The starting design is a 79-residue minibinder that lays its third strand alongside a strand of its target, a DUF6898 domain-containing protein from Alphaproteobacteria.

Target sequence: MATRGDDGVIFEFVSIGAYVKVSAIDPVTGVEASIVGDPLSGEMTLRRTALRKLQFVLDKKKGGRP

Starting binder sequence: SPNDRLAALIKREALEYLTEQGLLGVKLDVTISAPDNAVIFNFEVPSGRDVTLEIPKPKSAARRRKNIRALAALVRAAQ

Predicted complex (target, then binder):
Amino acid sequence: MATRGDDGVIFEFVSIGAYVKVSAIDPVTGVEASIVGDPLSGEMTLRRTALRKLQFVLDKKKGGRP
Amino acid sequence: SPNDRLAALIKREALEYLTEQGLLGVKLDVTISAPDNAVIFNFEVPSGRDVTLEIPKPKSAARRRKNIRALAALVRAAQ
């Protein structure tokens, strides 16, 4: 199920066995980053980790790797 | 710091376990987020796919081993 964060980033949570896949999607660029997390970490921690990865991926695309 | 030593221990044990399981060529980084009290595994498999696994900081050797087994399962699935 997708939800919006404070900065417009879309978060999607999908259960995979004992863990959850959390995707953060930048709606402007369509870039997506995903993490796998333990649900015991809590939703805010999982979103923060996914957002951090999304920022890394966005920065890498700006840096340009052919 | 104790978190740095723990992260180094987890990385060493994880790499040993991955090798034992035949999961070779994996690039692994392990950090501990003090604010989140969590272990962050970042790994890249030989195909180039990268995955991040976030789990609570382990309180025991048994939990540490369980976390490493979870990592290995994700590495296998990502191949």
């Amino acid at each position: 199920m997708a939800t919006r964060g404070d900065d417009g980033v879309i978060f999607e949570f999908v259960s995979i066995g004992a863990y959850v896949k959390v995707s953060a999607i930048d709606p402007v660029t369509g870039v997506e980053a995903s993490i796998v997390g333990d649900p015991l970490s809590g939703e805010m921690t999982l979103r923060r980790t996914a957002l951090r990865k999304l920022q890394f991926v966005l920065d890498k695309k700006k840096g340009g790797r052919p | 710091s104790p978190n740095d030593r723990l992260a180094a221990l987890i990385k060493r044990e994880a790499l040993e376990y991955l090798t034992e399981q035949g999961l070779l060529g994996v690039k692994l980084d392990v950090t501990i987020s003090a604010p989140d009290n969590a272990v962050i595994f970042n790994f890249e498999v030989p195909s180039g796919r990268d995955v991040t696994l976030e789990i609570p900081k382990p309180k025991s050797a048994a939990r540490r081993r369980k976390n490493i087994r979870a990592l290995a399962a994700l590495v296998r699935a990502a191949q």

Backbone hydrogen bonds join binder T52 and E54 to target V36, and binder E54 to target D38. Two binder aspartates face basic helical residues: D36 pairs with target R48 and R52, and D50 with target K53. From the binder's second helix, A70 rests on target Y19 and L74 on target V36.

All structures and binding outcomes here are computed predictions, not measurements. Each variant carries substitutions in the binder and is compared with the template, the best design so far.

## Variant 1

Problem: How do T to D at position 52 and E to Q at position 54 change affinity?

Solution: They sharply lower predicted affinity. In the template, these strand residues hydrogen-bond to target K53 and S41, respectively. The variant cannot be placed reliably on the target, and the pair does not reveal which substitution matters more.

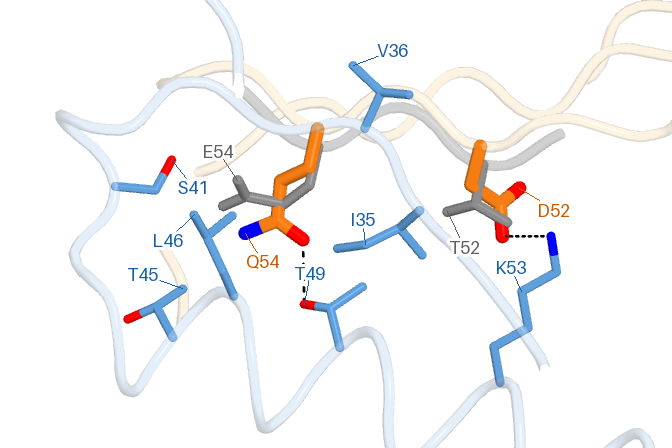
T to D at position 52 and E to Q at position 54 near target V36, S41 and K53, with old side chains gray, new ones orange and target residues blue. In every panel, a dashed line is a polar contact in that particular model; some don't hold up in repeat predictions, and the text doesn't count them.

## Variant 2

Problem: Do V to L at position 51 and E to D at position 54 make the association less stable?

Solution: Yes, the modelled association becomes less stable. Binder V51 only grazes the target, while E54 reaches target S41 and T49. A shorter aspartate might fall short of them, but no dependable pose emerges to check this.

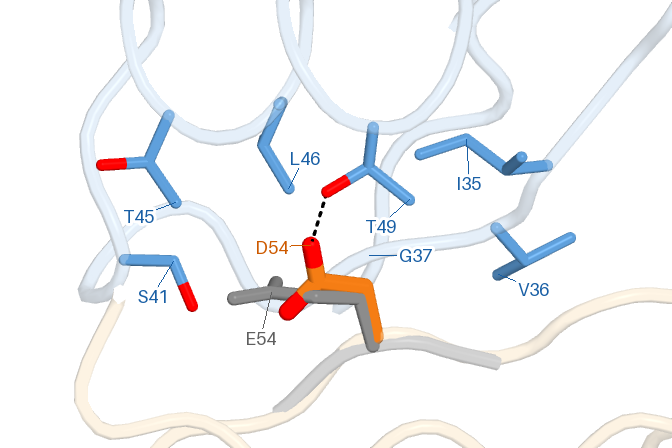
E to D at position 54, near target S41, L46 and T49.

## Variant 3

Problem: After D to P at position 50, how well does this binder bind?

Solution: Less well than before, according to the prediction, and its placement becomes uncertain. Proline lacks the charge that pairs with target K53, and it may also distort the third strand.

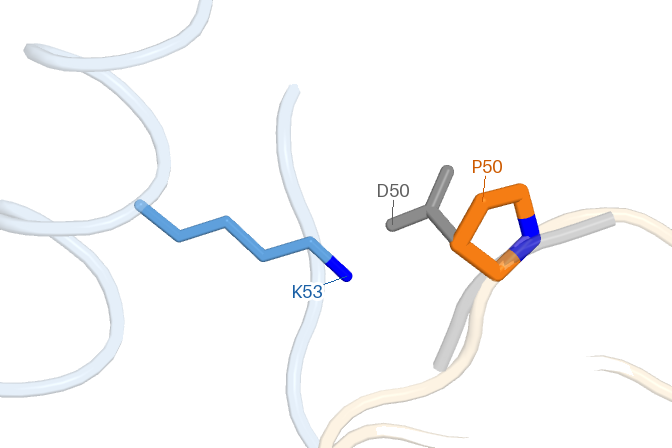
D to P at position 50, beside target K53.

## Variant 4

Problem: Is binding diminished by D to Q at position 36?

Solution: Yes, predicted binding is greatly diminished, and no clear pose remains. The loop aspartate forms salt bridges with target R48 and R52. Neutral glutamine cannot, which likely explains the loss.

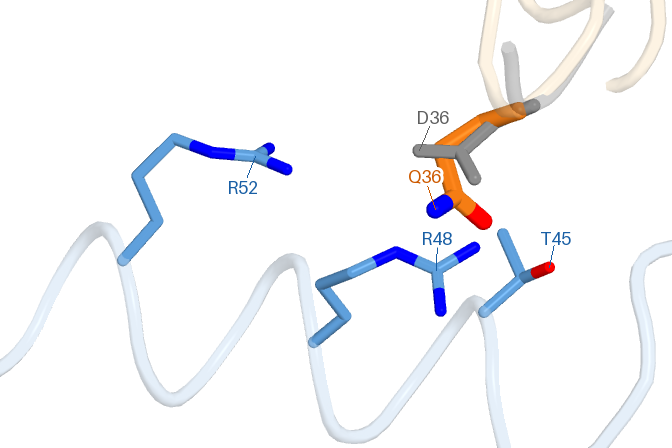
D to Q at position 36, overlaid on the template's pose near target T45, R48 and R52.

## Variant 5

Problem: How does T to D at position 52 alone change affinity?

Solution: It lowers computed affinity. The new aspartate keeps the backbone bond to target V36 and replaces a hydrogen bond to target K53 with a salt bridge. However, binder D50 loses its own bridge to that lysine, suggesting that the two acids compete for one partner.

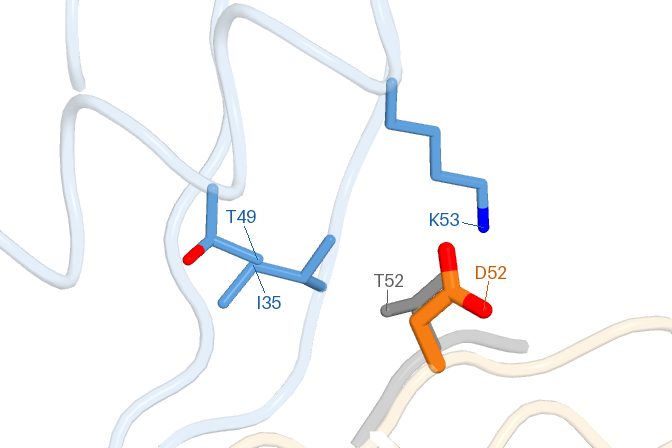
T to D at position 52, near target I35, T49 and K53.

## Variant 6

Problem: Do V to E at position 51 and T to E at position 52 make the association less stable?

Solution: Yes, it is predicted to be less stable. Binder V51 makes little contact, whereas T52 lies against target I35 and K53. Three consecutive acids, counting binder D50, may repel one another, though the variant's pose is too uncertain to tell.

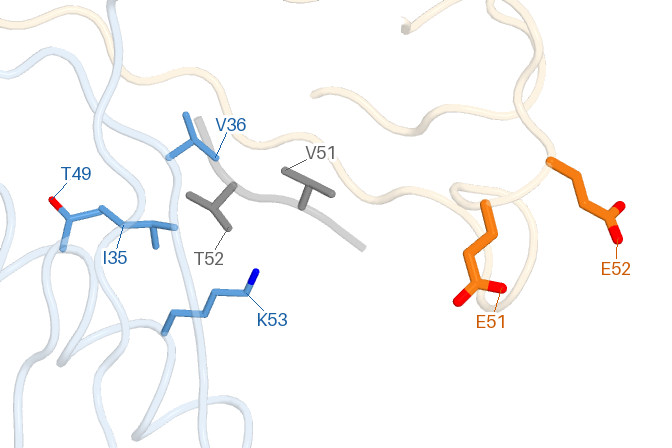
V to E at position 51 and T to E at position 52, overlaid on the template's pose near target I35, V36 and K53.

## Variant 7

Problem: After E to V at position 54, how well does this binder bind?

Solution: It is predicted to bind far better, and becomes the template. Valine gives up the hydrogen bond to target S41, but keeps both backbone bonds and nestles against target L46 as well as T49. Binder P56 also gains contact with target L40 and S41. A compact, nonpolar side chain that favors strands apparently suits this patch better than a charged one.

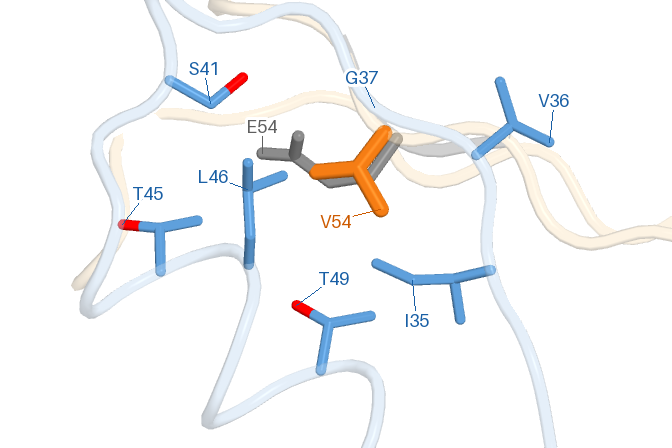
E to V at position 54, near target S41, L46 and T49.

## Variant 8

Problem: Is binding diminished by D to Q at position 36 in this new template?

Solution: Yes, modelled binding is greatly diminished. Glutamine still touches target T45, but both arginine salt bridges disappear. The improved strand packing does not seem to make this charge dispensable.

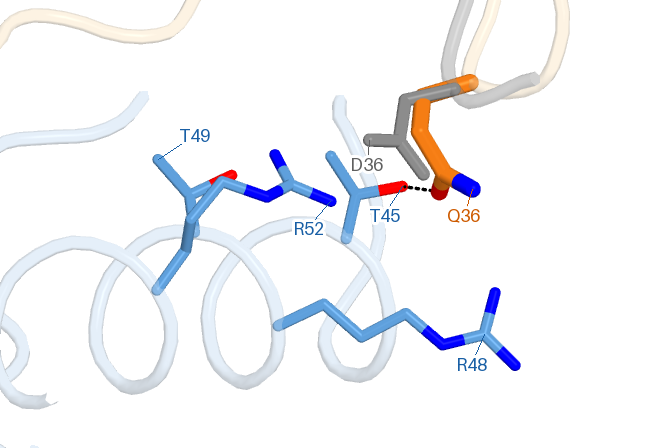
D to Q at position 36, near target T45, R48 and R52.

## Variant 9

Problem: How do D to N at position 36 and L to F at position 74 change affinity?

Solution: They are expected to lower it. Asparagine trades the salt bridges for a hydrogen bond to target R48. On the helix, phenylalanine keeps contact with target V36 and adds target Y19. Lost charge is a plausible cause, although neither substitution is tested alone.

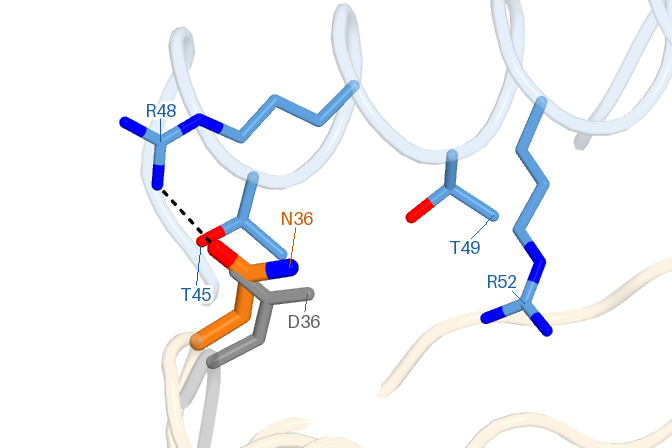
D to N at position 36, near target T45, R48 and R52.

## Variant 10

Problem: Do I to Q at position 55 and P to L at position 56 make the association less stable?

Solution: Yes, computed stability falls steeply. Both original strand residues lean on target D38, and neither replacement does. Leucine retains target L40 and S41, while glutamine only brushes the surface. Losing this snug fit may be the cost.

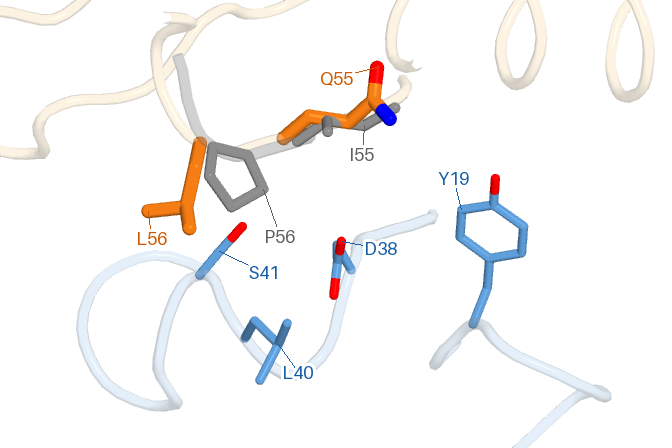
I to Q at position 55 and P to L at position 56, near target D38, L40 and S41.

## Variant 11

Problem: After A to L at position 70, how well does this binder bind?

Solution: It is expected to bind less well. In this template the helix alanine only skims target Y19, whereas leucine presses against it. The added contact does not explain the decline, though the helix may need a small residue to sit close.

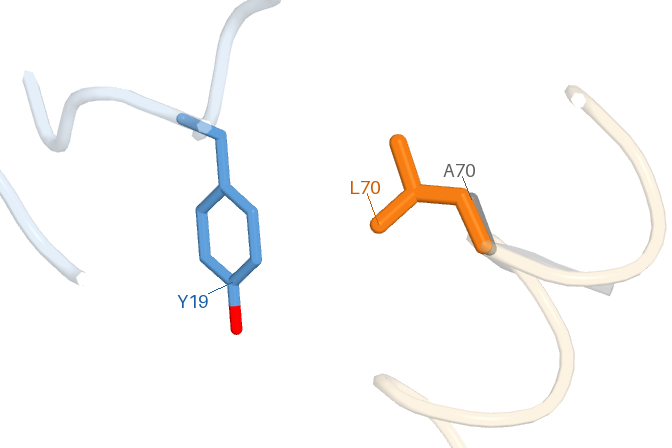
A to L at position 70, beside target Y19.

## Variant 12

Problem: Is binding diminished by I to V at position 55?

Solution: No, predicted binding is enhanced, and V55 joins V54 in the template. Both isoleucine and the smaller valine rest on target D38, so the contacts leave the gain unexplained.

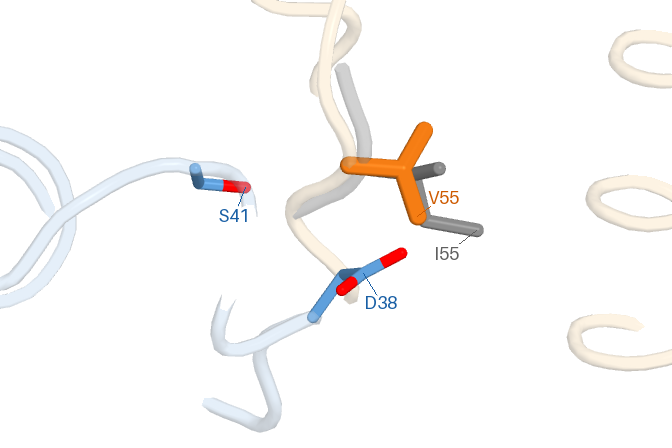
I to V at position 55, near target D38 and S41.

## Variant 13

Problem: How do A to L at position 38 and L to N at position 74 change affinity?

Solution: They lower modelled affinity. On the second strand, leucine makes fuller contact with target T45, but on the helix, polar asparagine largely lets go of target V36. Binder D50 also loses target K53, and binder V54 loses target T49. Either substitution could be responsible.

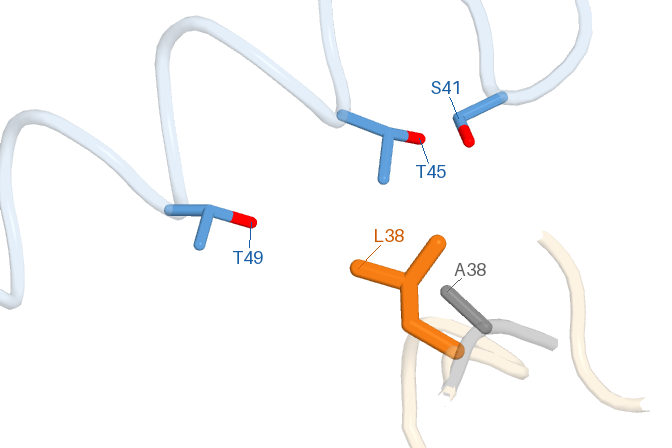
A to L at position 38, near target S41, T45 and T49.

## Variant 14

Problem: Do D to S at position 36 and T to D at position 52 make the association less stable?

Solution: Yes, it is predicted to be much less stable. Serine keeps target T45 but loses the arginine bridges, and neither binder D50 nor the new D52 bonds to target K53. Net charge is unchanged, which suggests that where an acid sits is what matters.

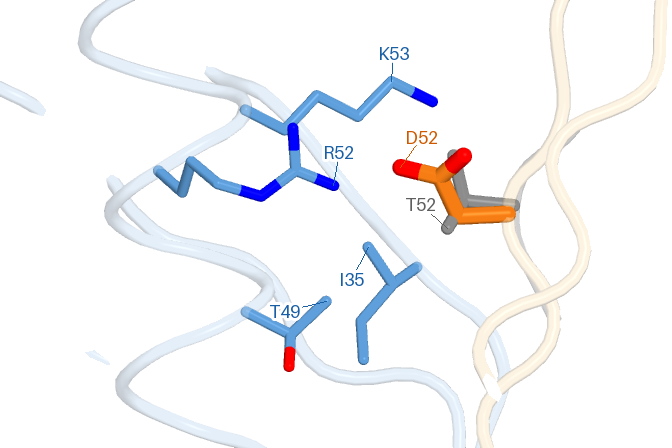
T to D at position 52, near target I35, R52 and K53.

## Variant 15

Problem: After A to V at position 38 and V to Y at position 45, how well does this binder bind?

Solution: Better than before, by prediction, so both second-strand substitutions enter the template. Where alanine scarcely reaches target T45, valine meets target S41 and T45. Binder L53 also gains target Y19. Position 45 has no lasting target contact before or after, but it could act through the fold, so the credit cannot be divided.

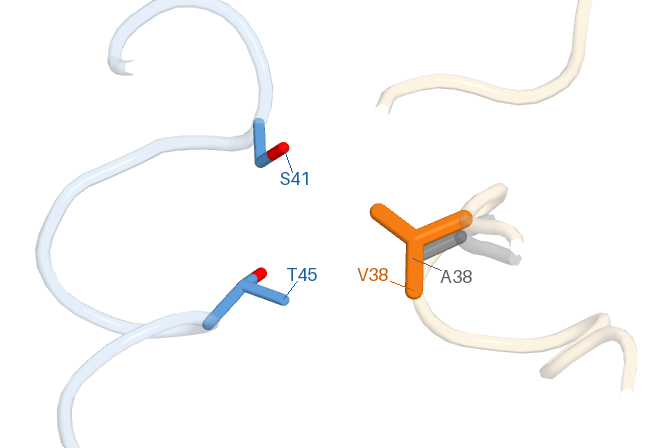
A to V at position 38, near target S41 and T45.

## Variant 16

Problem: Is binding diminished by L to Y at position 53 and A to V at position 70?

Solution: Yes, computed binding is diminished. The strand tyrosine keeps target V36 but loses target Y19, which position 70 still touches. Binder P56 picks up target S41, while binder V54 loses target T49. Two larger side chains may crowd this region and shift the strand.

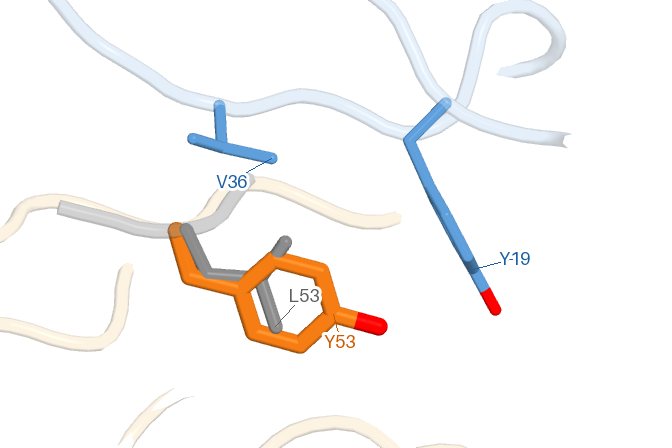
L to Y at position 53, near target Y19 and V36.

## Variant 17

Problem: How does T to S at position 31 change affinity?

Solution: It leaves predicted affinity about the same, and the template keeps threonine. Neither side chain engages the target steadily from this first-strand position, which fits the neutral result.

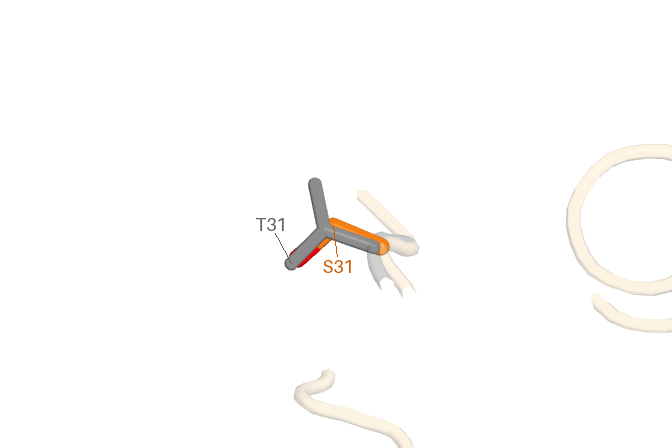
T to S at position 31, with no target residue close enough to draw.

## Variant 18

Problem: Does V to Y at position 54 make the association less stable?

Solution: Yes, the modelled association is far less stable, with no trustworthy pose. Valine fits against target L46 and T49 while its backbone bonds to target V36 and D38. A bulky aromatic ring probably cannot fit without prying the strands apart.

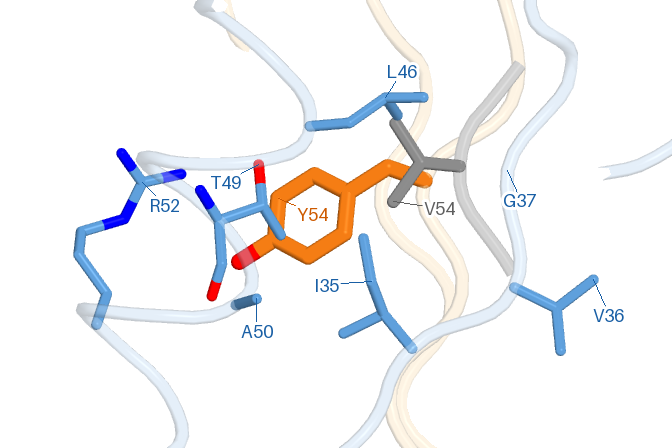
V to Y at position 54, overlaid on the template's pose near target V36, L46 and T49.

## Variant 19

Problem: After L to W at position 53, how well does this binder bind?

Solution: It is predicted to bind less well. Tryptophan keeps leucine's contacts with target Y19 and V36, but binder A70 and L74 lose theirs with those same residues. The large ring may hold the binder's helix away.

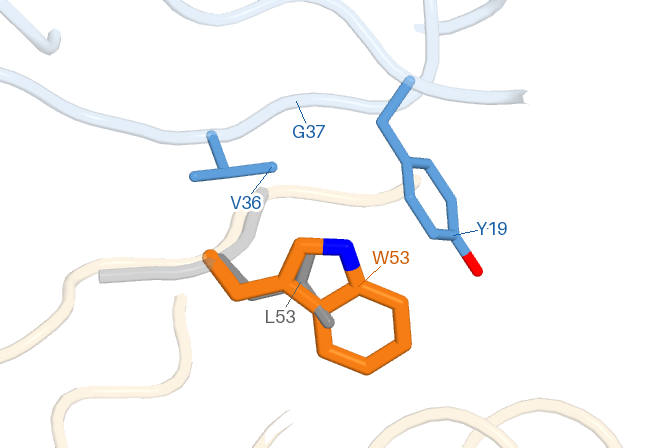
L to W at position 53, near target Y19, V36 and G37.

## What the target favors

The best design is variant 15, which has a confidently modelled interface and is predicted to bind far better than the start. It carries A to V at position 38, V to Y at position 45, E to V at position 54 and I to V at position 55.

Final binder sequence: SPNDRLAALIKREALEYLTEQGLLGVKLDVTISAPDNVVIFNFEYPSGRDVTLVVPKPKSAARRRKNIRALAALVRAAQ

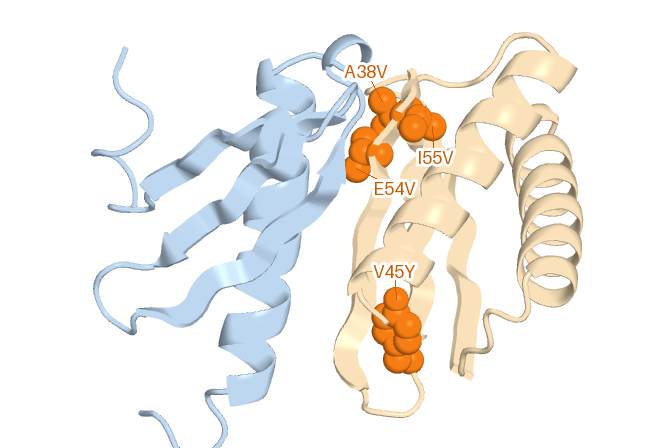
The final complex, with the target pale blue, the binder pale orange and side chains that differ from the start as orange spheres.

The predictions favor a binder strand that pairs with target V36 and D38 and carries compact side chains. Valine at position 54, against target L46 and T49, gives the clearest gain, while glutamate and tyrosine fare far worse there. Beside it, binder V55 and P56 cover target D38. Binder V38 adds contact with target S41 and T45, though its benefit is seen only together with binder Y45.

They also favor well-placed charges: aspartate at position 36 for target R48 (and R52 in earlier templates), and aspartate at position 50 for target K53, with neutral threonine at position 52. Around target Y19 and V36, the preferred set is binder L53, A70 and L74. The changes to avoid, on these predictions, are removing either aspartate's charge, adding an acid at position 52, and putting bulky side chains at positions 53, 54 or 70.